# Shaping a minibinder's interface with a Burkholderiaceae chemotaxis protein

The target is a chemotaxis protein from Burkholderiaceae.

Target sequence: MDYSTVAGVGGAAAGGLFAVLAYMLKRSVSQMDQKLRDQDTKLEAHEKQMKEQDKAFDAYRLHVAETYAPNSALEKAIDRFSASVDAVFKKLEALDAKFDRRLENKADK

Starting binder sequence: SMEERVIGAIQRLQVAGRWFQEKLEILQEFHREAEAEGDEEGAQETREDVEEAQQDMRINRAKQAGLRVLLAIRRAVAAAQRAHNN

Computed backbone of the complex, before any changes:
Amino acid sequence: MDYSTVAGVGGAAAGGLFAVLAYMLKRSVSQMDQKLRDQDTKLEAHEKQMKEQDKAFDAYRLHVAETYAPNSALEKAIDRFSASVDAVFKKLEALDAKFDRRLENKADK
Amino acid sequence: SMEERVIGAIQRLQVAGRWFQEKLEILQEFHREAEAEGDEEGAQETREDVEEAQQDMRINRAKQAGLRVLLAIRRAVAAAQRAHNN
């Protein structure tokens, strides 16, 4: 009983620490996944609403597109947006570099 | 094609948006850690990084909305050309 109890307490304490660490990581990942799903759901609802509005405004959009958006202007707008997409990924790279510097500073301490 | 380029750009921004959200949560953890440690410089730095990431996420969503408008215009023009040719 006593050596079984001591071994059980030691194993429970080590398992408890590991379980707490695993729970904290799993909770962080699960919260991240849920937030990402929530944002995807909001984007999907917005896309559906835009699609429904497209049907309601097709005639007006058709008139506007024919009058105000010649092909060359539309191509230039797409080229500008393509360049700005690359800028978004450069922002992500800059953020990763900040993470690396912060982790290096903690390791040096 | 132009339409394919727009759809591809929207998909890339959606991926970037998911990565921004993940990294924002890590930044917020770094901020909480700096506050708990009494590291006033670290807490201010991470607060600024959080605000910048939140702004970048808002810009990312605005770019997606703009590309969806461009896609709708492109489709309306294509539909008008089909109707005219028929």

All structures and binding outcomes here are computed predictions, and none has been measured in an experiment.

## Along the two binder helices

With K23Y, the binder's predicted hold on the target loosens relative to the starting design, which is our template until a mutant beats it. In binder helix 1, K23 lies against target L92, L95 and F99 and forms a salt bridge with D96. Tyrosine has no positive charge to offer D96, which may explain the loss, but the mutant cannot be placed reliably on the target. We keep K23.

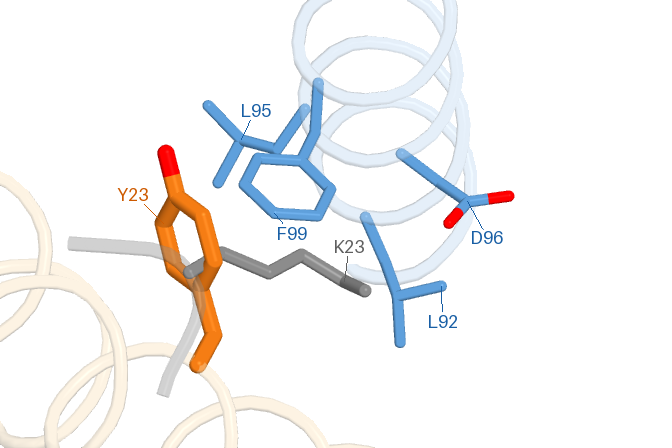
K23Y beside target L92, L95, D96 and F99, with the old side chain gray, the new one orange and target residues blue. These views use one predicted model apiece and draw its polar contacts as dashes; the discussion ignores those that don't recur across predictions.

Swapping in L70W is expected to make a far weaker binder. L70, in binder helix 2, rests among target L74, A77, I78 and F81. Tryptophan is also hydrophobic, but its rigid double ring is probably too bulky here. That is an inference, since the mutant yields no dependable pose. L70 stays.

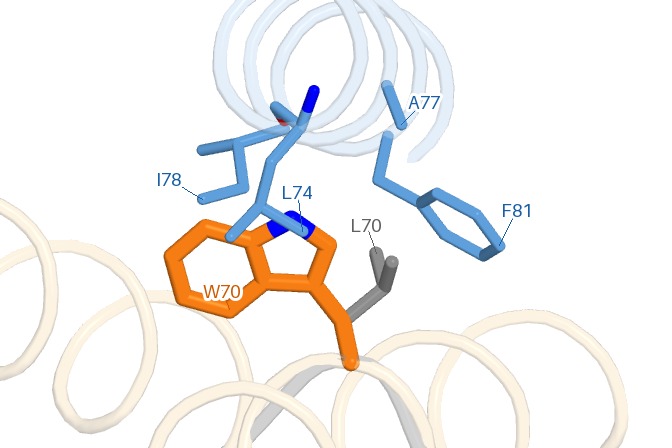
L70W laid onto the template's pose, with target L74, A77, I78 and F81.

The A80I mutant performs on a par with the template in the prediction. Binder A80 only grazes target L62, and isoleucine finds no lasting contact. Extra hydrophobic surface seems to offer little without a partner to bury it against, so we keep alanine.

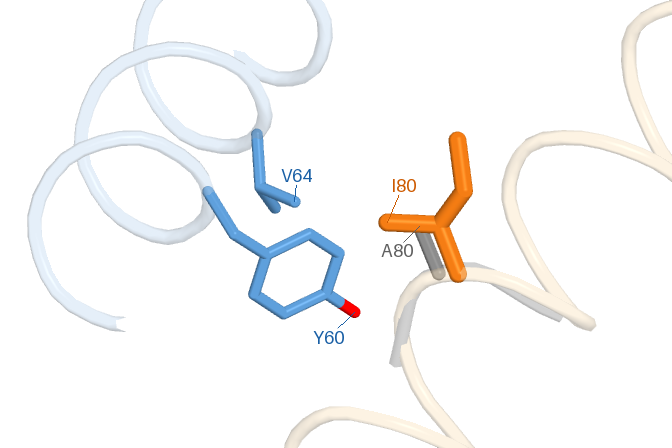
A80I near target Y60 and V64, with the template laid onto the mutant's pose.

## Charged positions at the interface

The modelled effect of E52W is a large drop in target engagement. Binder E52 forms salt bridges with target K91 and K98. Tryptophan replaces that negative charge with a large neutral ring, and no trustworthy pose emerges. Lost charge pairing, added bulk or both could be responsible. The template retains E52.

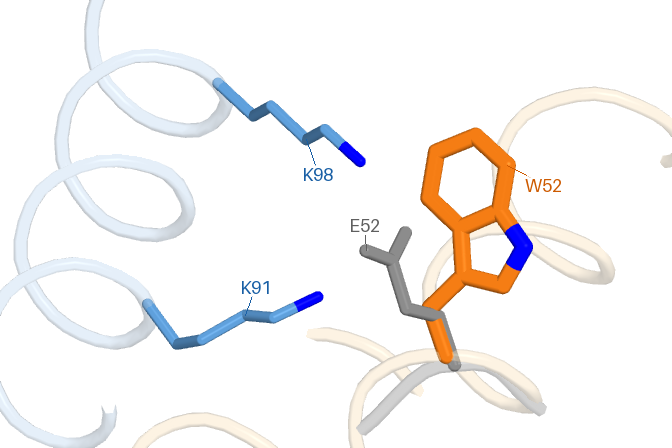
E52W laid onto the template's pose, with target K91 and K98.

If R12I is built into the binder, the target is predicted to find it a far looser partner. Binder R12 lies across target V85 and F89 and pairs with D86. Isoleucine is uncharged and branches close to the backbone, which restricts how it fits on a helix. Without a reliable mutant pose, the contacts cannot tell us whether removing arginine or introducing isoleucine does the harm. We keep R12.

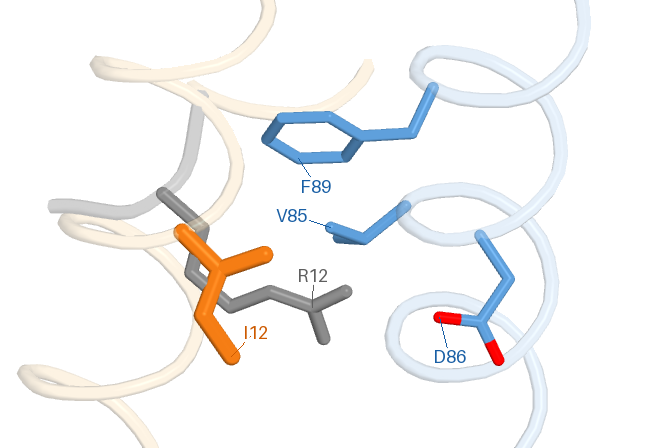
R12I laid onto the template's pose, with target V85, D86 and F89.

Given K23I, predicted binding drops. Isoleucine might seem suited to target L92, L95 and F99, but it cannot pair with D96, and the mutant's placement is uncertain. Both an aromatic and an aliphatic replacement do worse, suggesting that this site prefers lysine's flexible chain and charged tip. K23 remains.

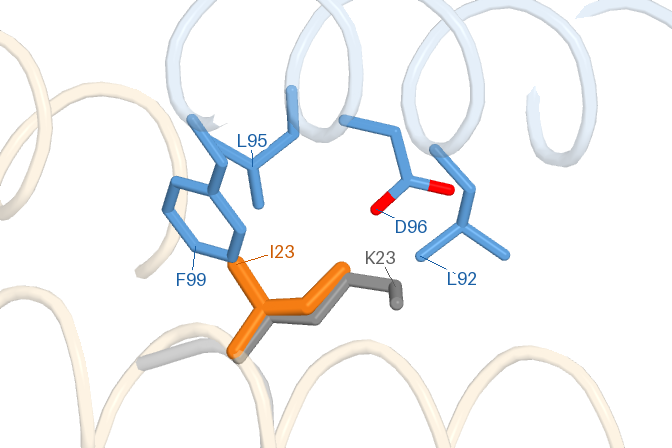
K23I laid onto the template's pose, with target L92, L95, D96 and F99.

## The target's hydrophobic stripe

With A9L, the binder's modelled hold tightens. A9, in binder helix 1, scarcely reaches target V85, whereas leucine settles against F81, S82 and V85. The longer side chain probably fills unused space over this largely nonpolar patch.

The neighbors adjust too: binder R5 gains contact with target I78, while binder L13 loses target V88, and binder K63 and L70 lose target F81. This mutant becomes the template.

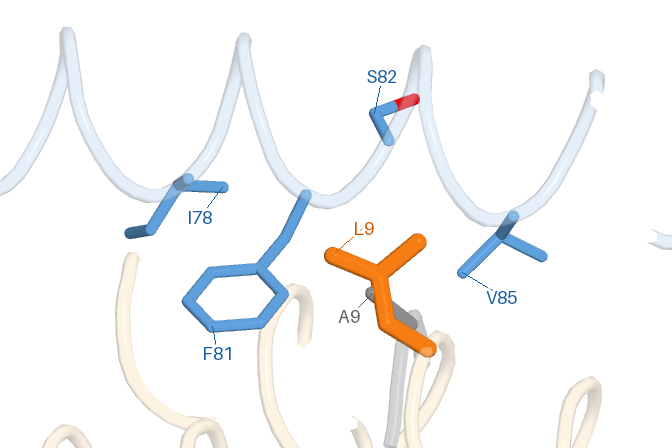
A9L with target I78, F81, S82 and V85.

Swapping in L27A leaves a stronger binder, according to the prediction. Binder L27 touches target L95 and F99, and alanine keeps only F99. However, binder F20 now reaches target L95, binder D49 meets target F99, and binder L13 regains target V88. Binder W19 and T46 lose target F89 and R102, respectively.

A plausible reading is that the smaller side chain lets the surrounding residues seat better, so a mutation is worth judging by its neighbors' contacts as well as its own. L27A joins A9L in the template.

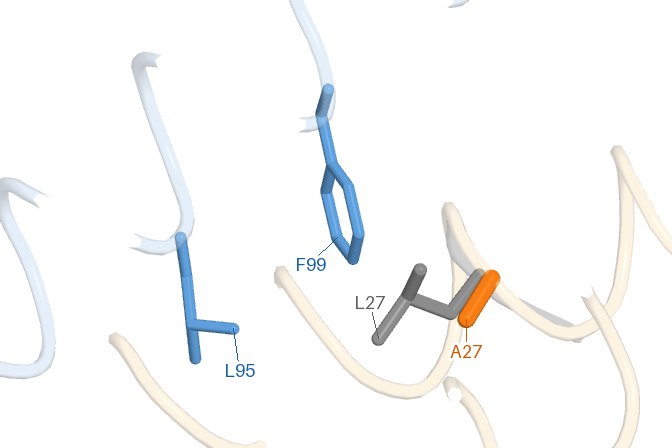
L27A with target L95 and F99.

The A53V/R74V mutant is predicted to perform better than the template. In binder helix 2, A53 has no stable contact, while valine reaches target L95. Binder R74 only brushes target N71 and L74, while its replacement packs against that leucine. Binder V77 also gains target L74, and binder K23 adds packing against target D96.

Both mutations bring a nonpolar side chain to a target leucine, but because they arrive together, neither can take the credit alone. We carry both forward.

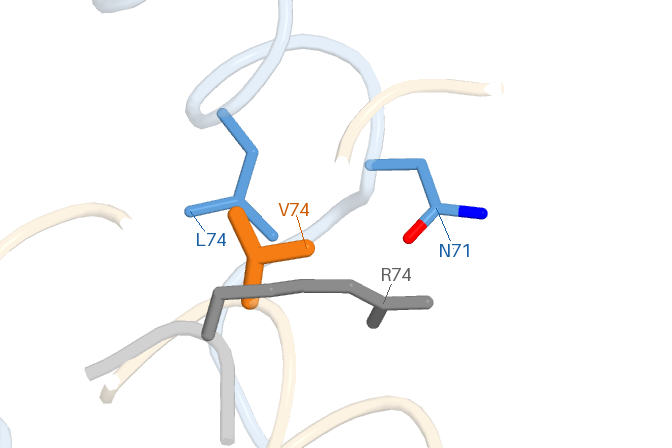
R74V, from the A53V/R74V mutant, with target N71 and L74.

## The ends and flanks of the interface

After M2N, computed target engagement is comparable to the template's. Binder M2 touches target N71, L74, E75 and I78, and the shorter, polar asparagine retains only I78. The lost contacts apparently contribute little, perhaps because helix ends tend to be mobile. The template keeps M2.

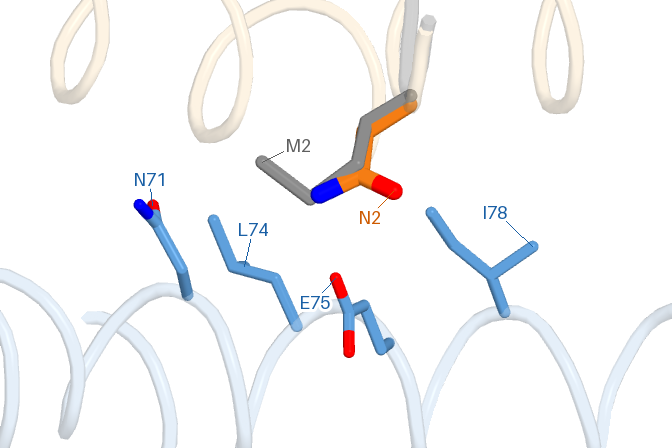
M2N with target N71, L74, E75 and I78, the template laid onto the mutant's pose.

If we introduce R12Q, the target is expected to find the binder an equally good partner. Glutamine preserves packing against target V85 and F89 but gives up the salt bridge to D86. Elsewhere, binder E37 pairs with target K106. The bridge to D86 thus looks dispensable in this template, which cautions against blaming the R12I result on charge alone. With no gain, R12 stays.

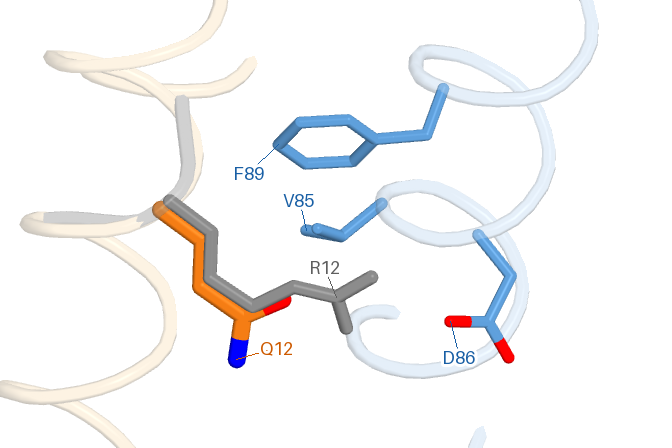
R12Q with target V85, D86 and F89.

Given D56G, predicted binding stays level. Binder D56 both packs and forms a salt bridge with target K91, while glycine makes no consistent contact. Binder W19 picks up packing and a hydrogen bond with target D96, and binder E52 reaches target L95, which may offset the loss. We retain D56.

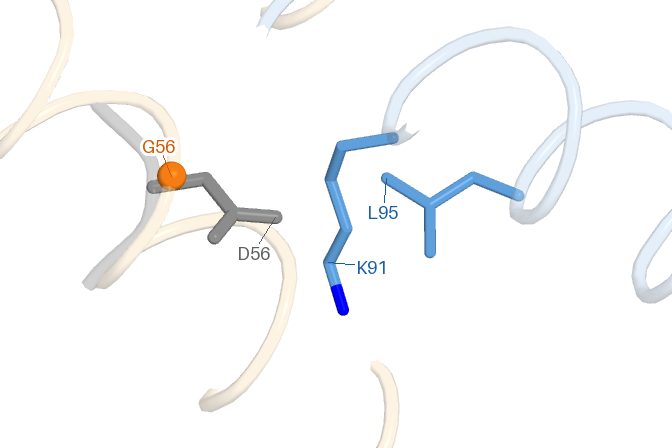
D56G with target K91 and L95.

With V74L/Q81R, the binder's predicted hold is unchanged. At binder position 74, leucine touches target L74 just as valine does. Binder Q81 only skims target N71, whereas arginine hydrogen-bonds to it and lies against target L62. Meanwhile, binder V77 loses target L74. The exchange brings no clear benefit, and neither mutation is adopted.

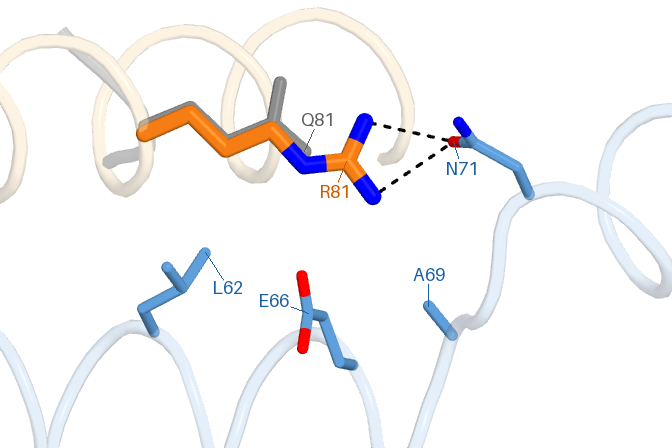
Q81R, from V74L/Q81R, with target L62, E66, A69 and N71, the template laid onto the mutant's pose.

Swapping in M2L is predicted to leave an equally good binder. Leucine keeps methionine's contacts with target L74, E75 and I78 but loses N71, while binder V77 gains target A65. Like asparagine, it points to a tolerant position at the start of helix 1. M2 remains.

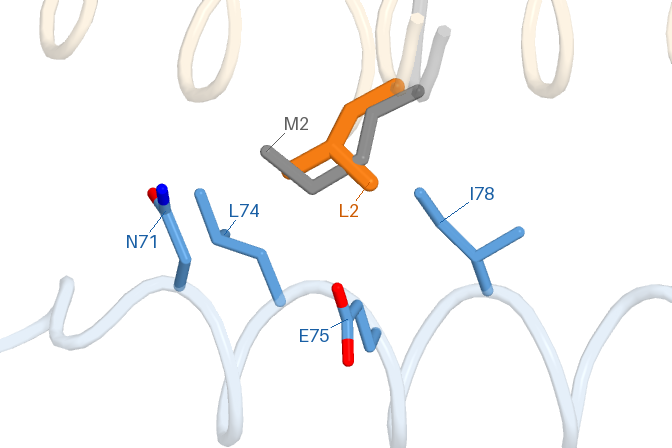
M2L with target N71, L74, E75 and I78.

The R12A mutant performs about as well as the template in the model. Alanine still touches target F89 but gives up V85 and D86, and binder K63 adds packing against target S84. Since alanine and glutamine are both tolerated, the R12I penalty may reflect isoleucine's branched shape, or a greater sensitivity of the starting design in which it is tested. The template is unchanged.

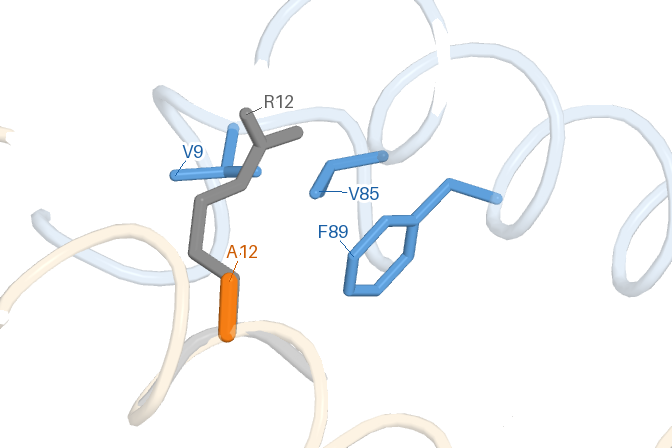
R12A with target V9, V85 and F89, the template laid onto the mutant's pose.

The combined effect of M2N/D49F on predicted engagement is negligible. Binder N2 again touches only target I78. Binder D49 pairs with target K98 and R102 and touches F99, while phenylalanine drops the salt bridges and lies against K98 and F99. Binder K23 shifts its packing from target D96 to L92 and L95, and binder E37 pairs with target K106. Nonpolar contact may be standing in for charge pairing, although D49F is not tested alone. We adopt neither mutation.

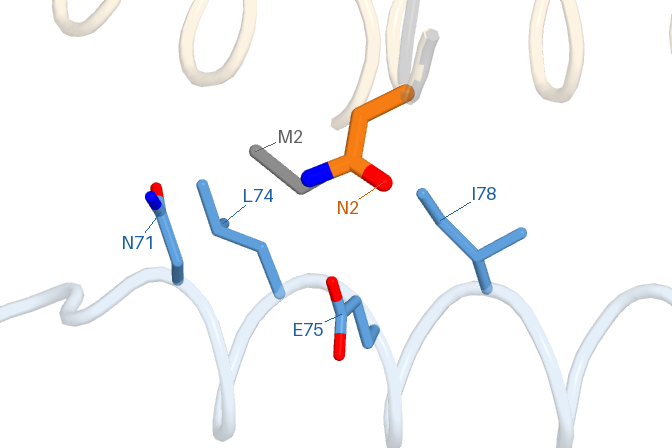
M2N, from M2N/D49F, with target N71, L74, E75 and I78, the template laid onto the mutant's pose.

## The middle of the interface

Given F20Y, computed binding holds steady. At binder position 20, either ring sits against target V88, L92 and L95. The shared aromatic ring probably does the work, with tyrosine's hydroxyl accommodated but adding no evident interaction. F20 stays.

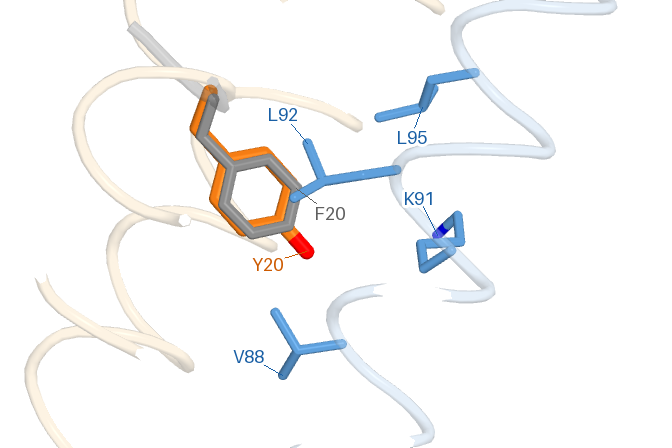
F20Y with target V88, K91, L92 and L95.

## The whole interface

The best design in the series is A9L/L27A/A53V/R74V. It is predicted to bind far better than the starting design, and its interface is modelled with confidence.

Final binder sequence: SMEERVIGLIQRLQVAGRWFQEKLEIAQEFHREAEAEGDEEGAQETREDVEEVQQDMRINRAKQAGLRVLLAIVRAVAAAQRAHNN

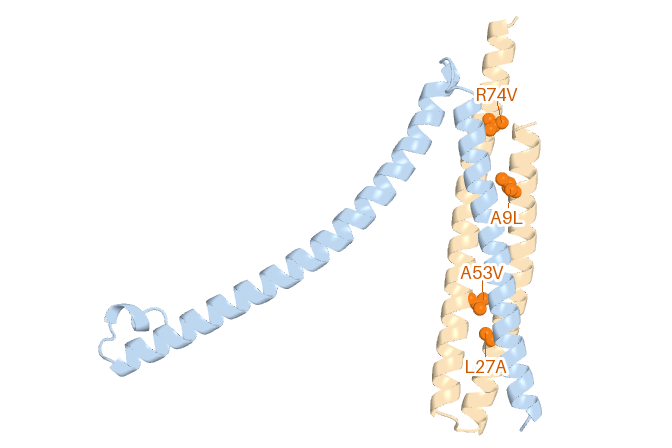
The final complex, with the target pale blue, the binder pale orange and side chains that differ from the start as orange spheres.

The predictions favor a binder that covers the target's helical stripe of L74, I78, F81, V85, V88, F89, L92, L95 and F99 with nonpolar side chains of suitable size. On binder helix 1, that means leucine at 9, an aromatic ring at 20 and a small alanine at 27, alongside the untested contacts from V6, L13, A16, W19, I26 and F30. On binder helix 2, it means leucine at 70 and the valines at 53 and 74, which are supported as a pair.

Beside the stripe, the predictions favor binder K23 opposite target D96, and binder E52 between target K91 and K98. Other salt bridges appear more negotiable: in the best design, those from binder R12, D56 or, in a double mutant, D49 can go without a clear penalty. Changes near the binder's ends, at 2, 80 and 81, make little predicted difference.

The substitutions to avoid are tryptophan at binder position 52 or 70, tyrosine or isoleucine at 23, and isoleucine at 12, all of which weaken the starting design's predicted binding. In these models, added hydrophobic bulk appears to help where it has room, reaches the stripe and leaves the favored charge pairs intact.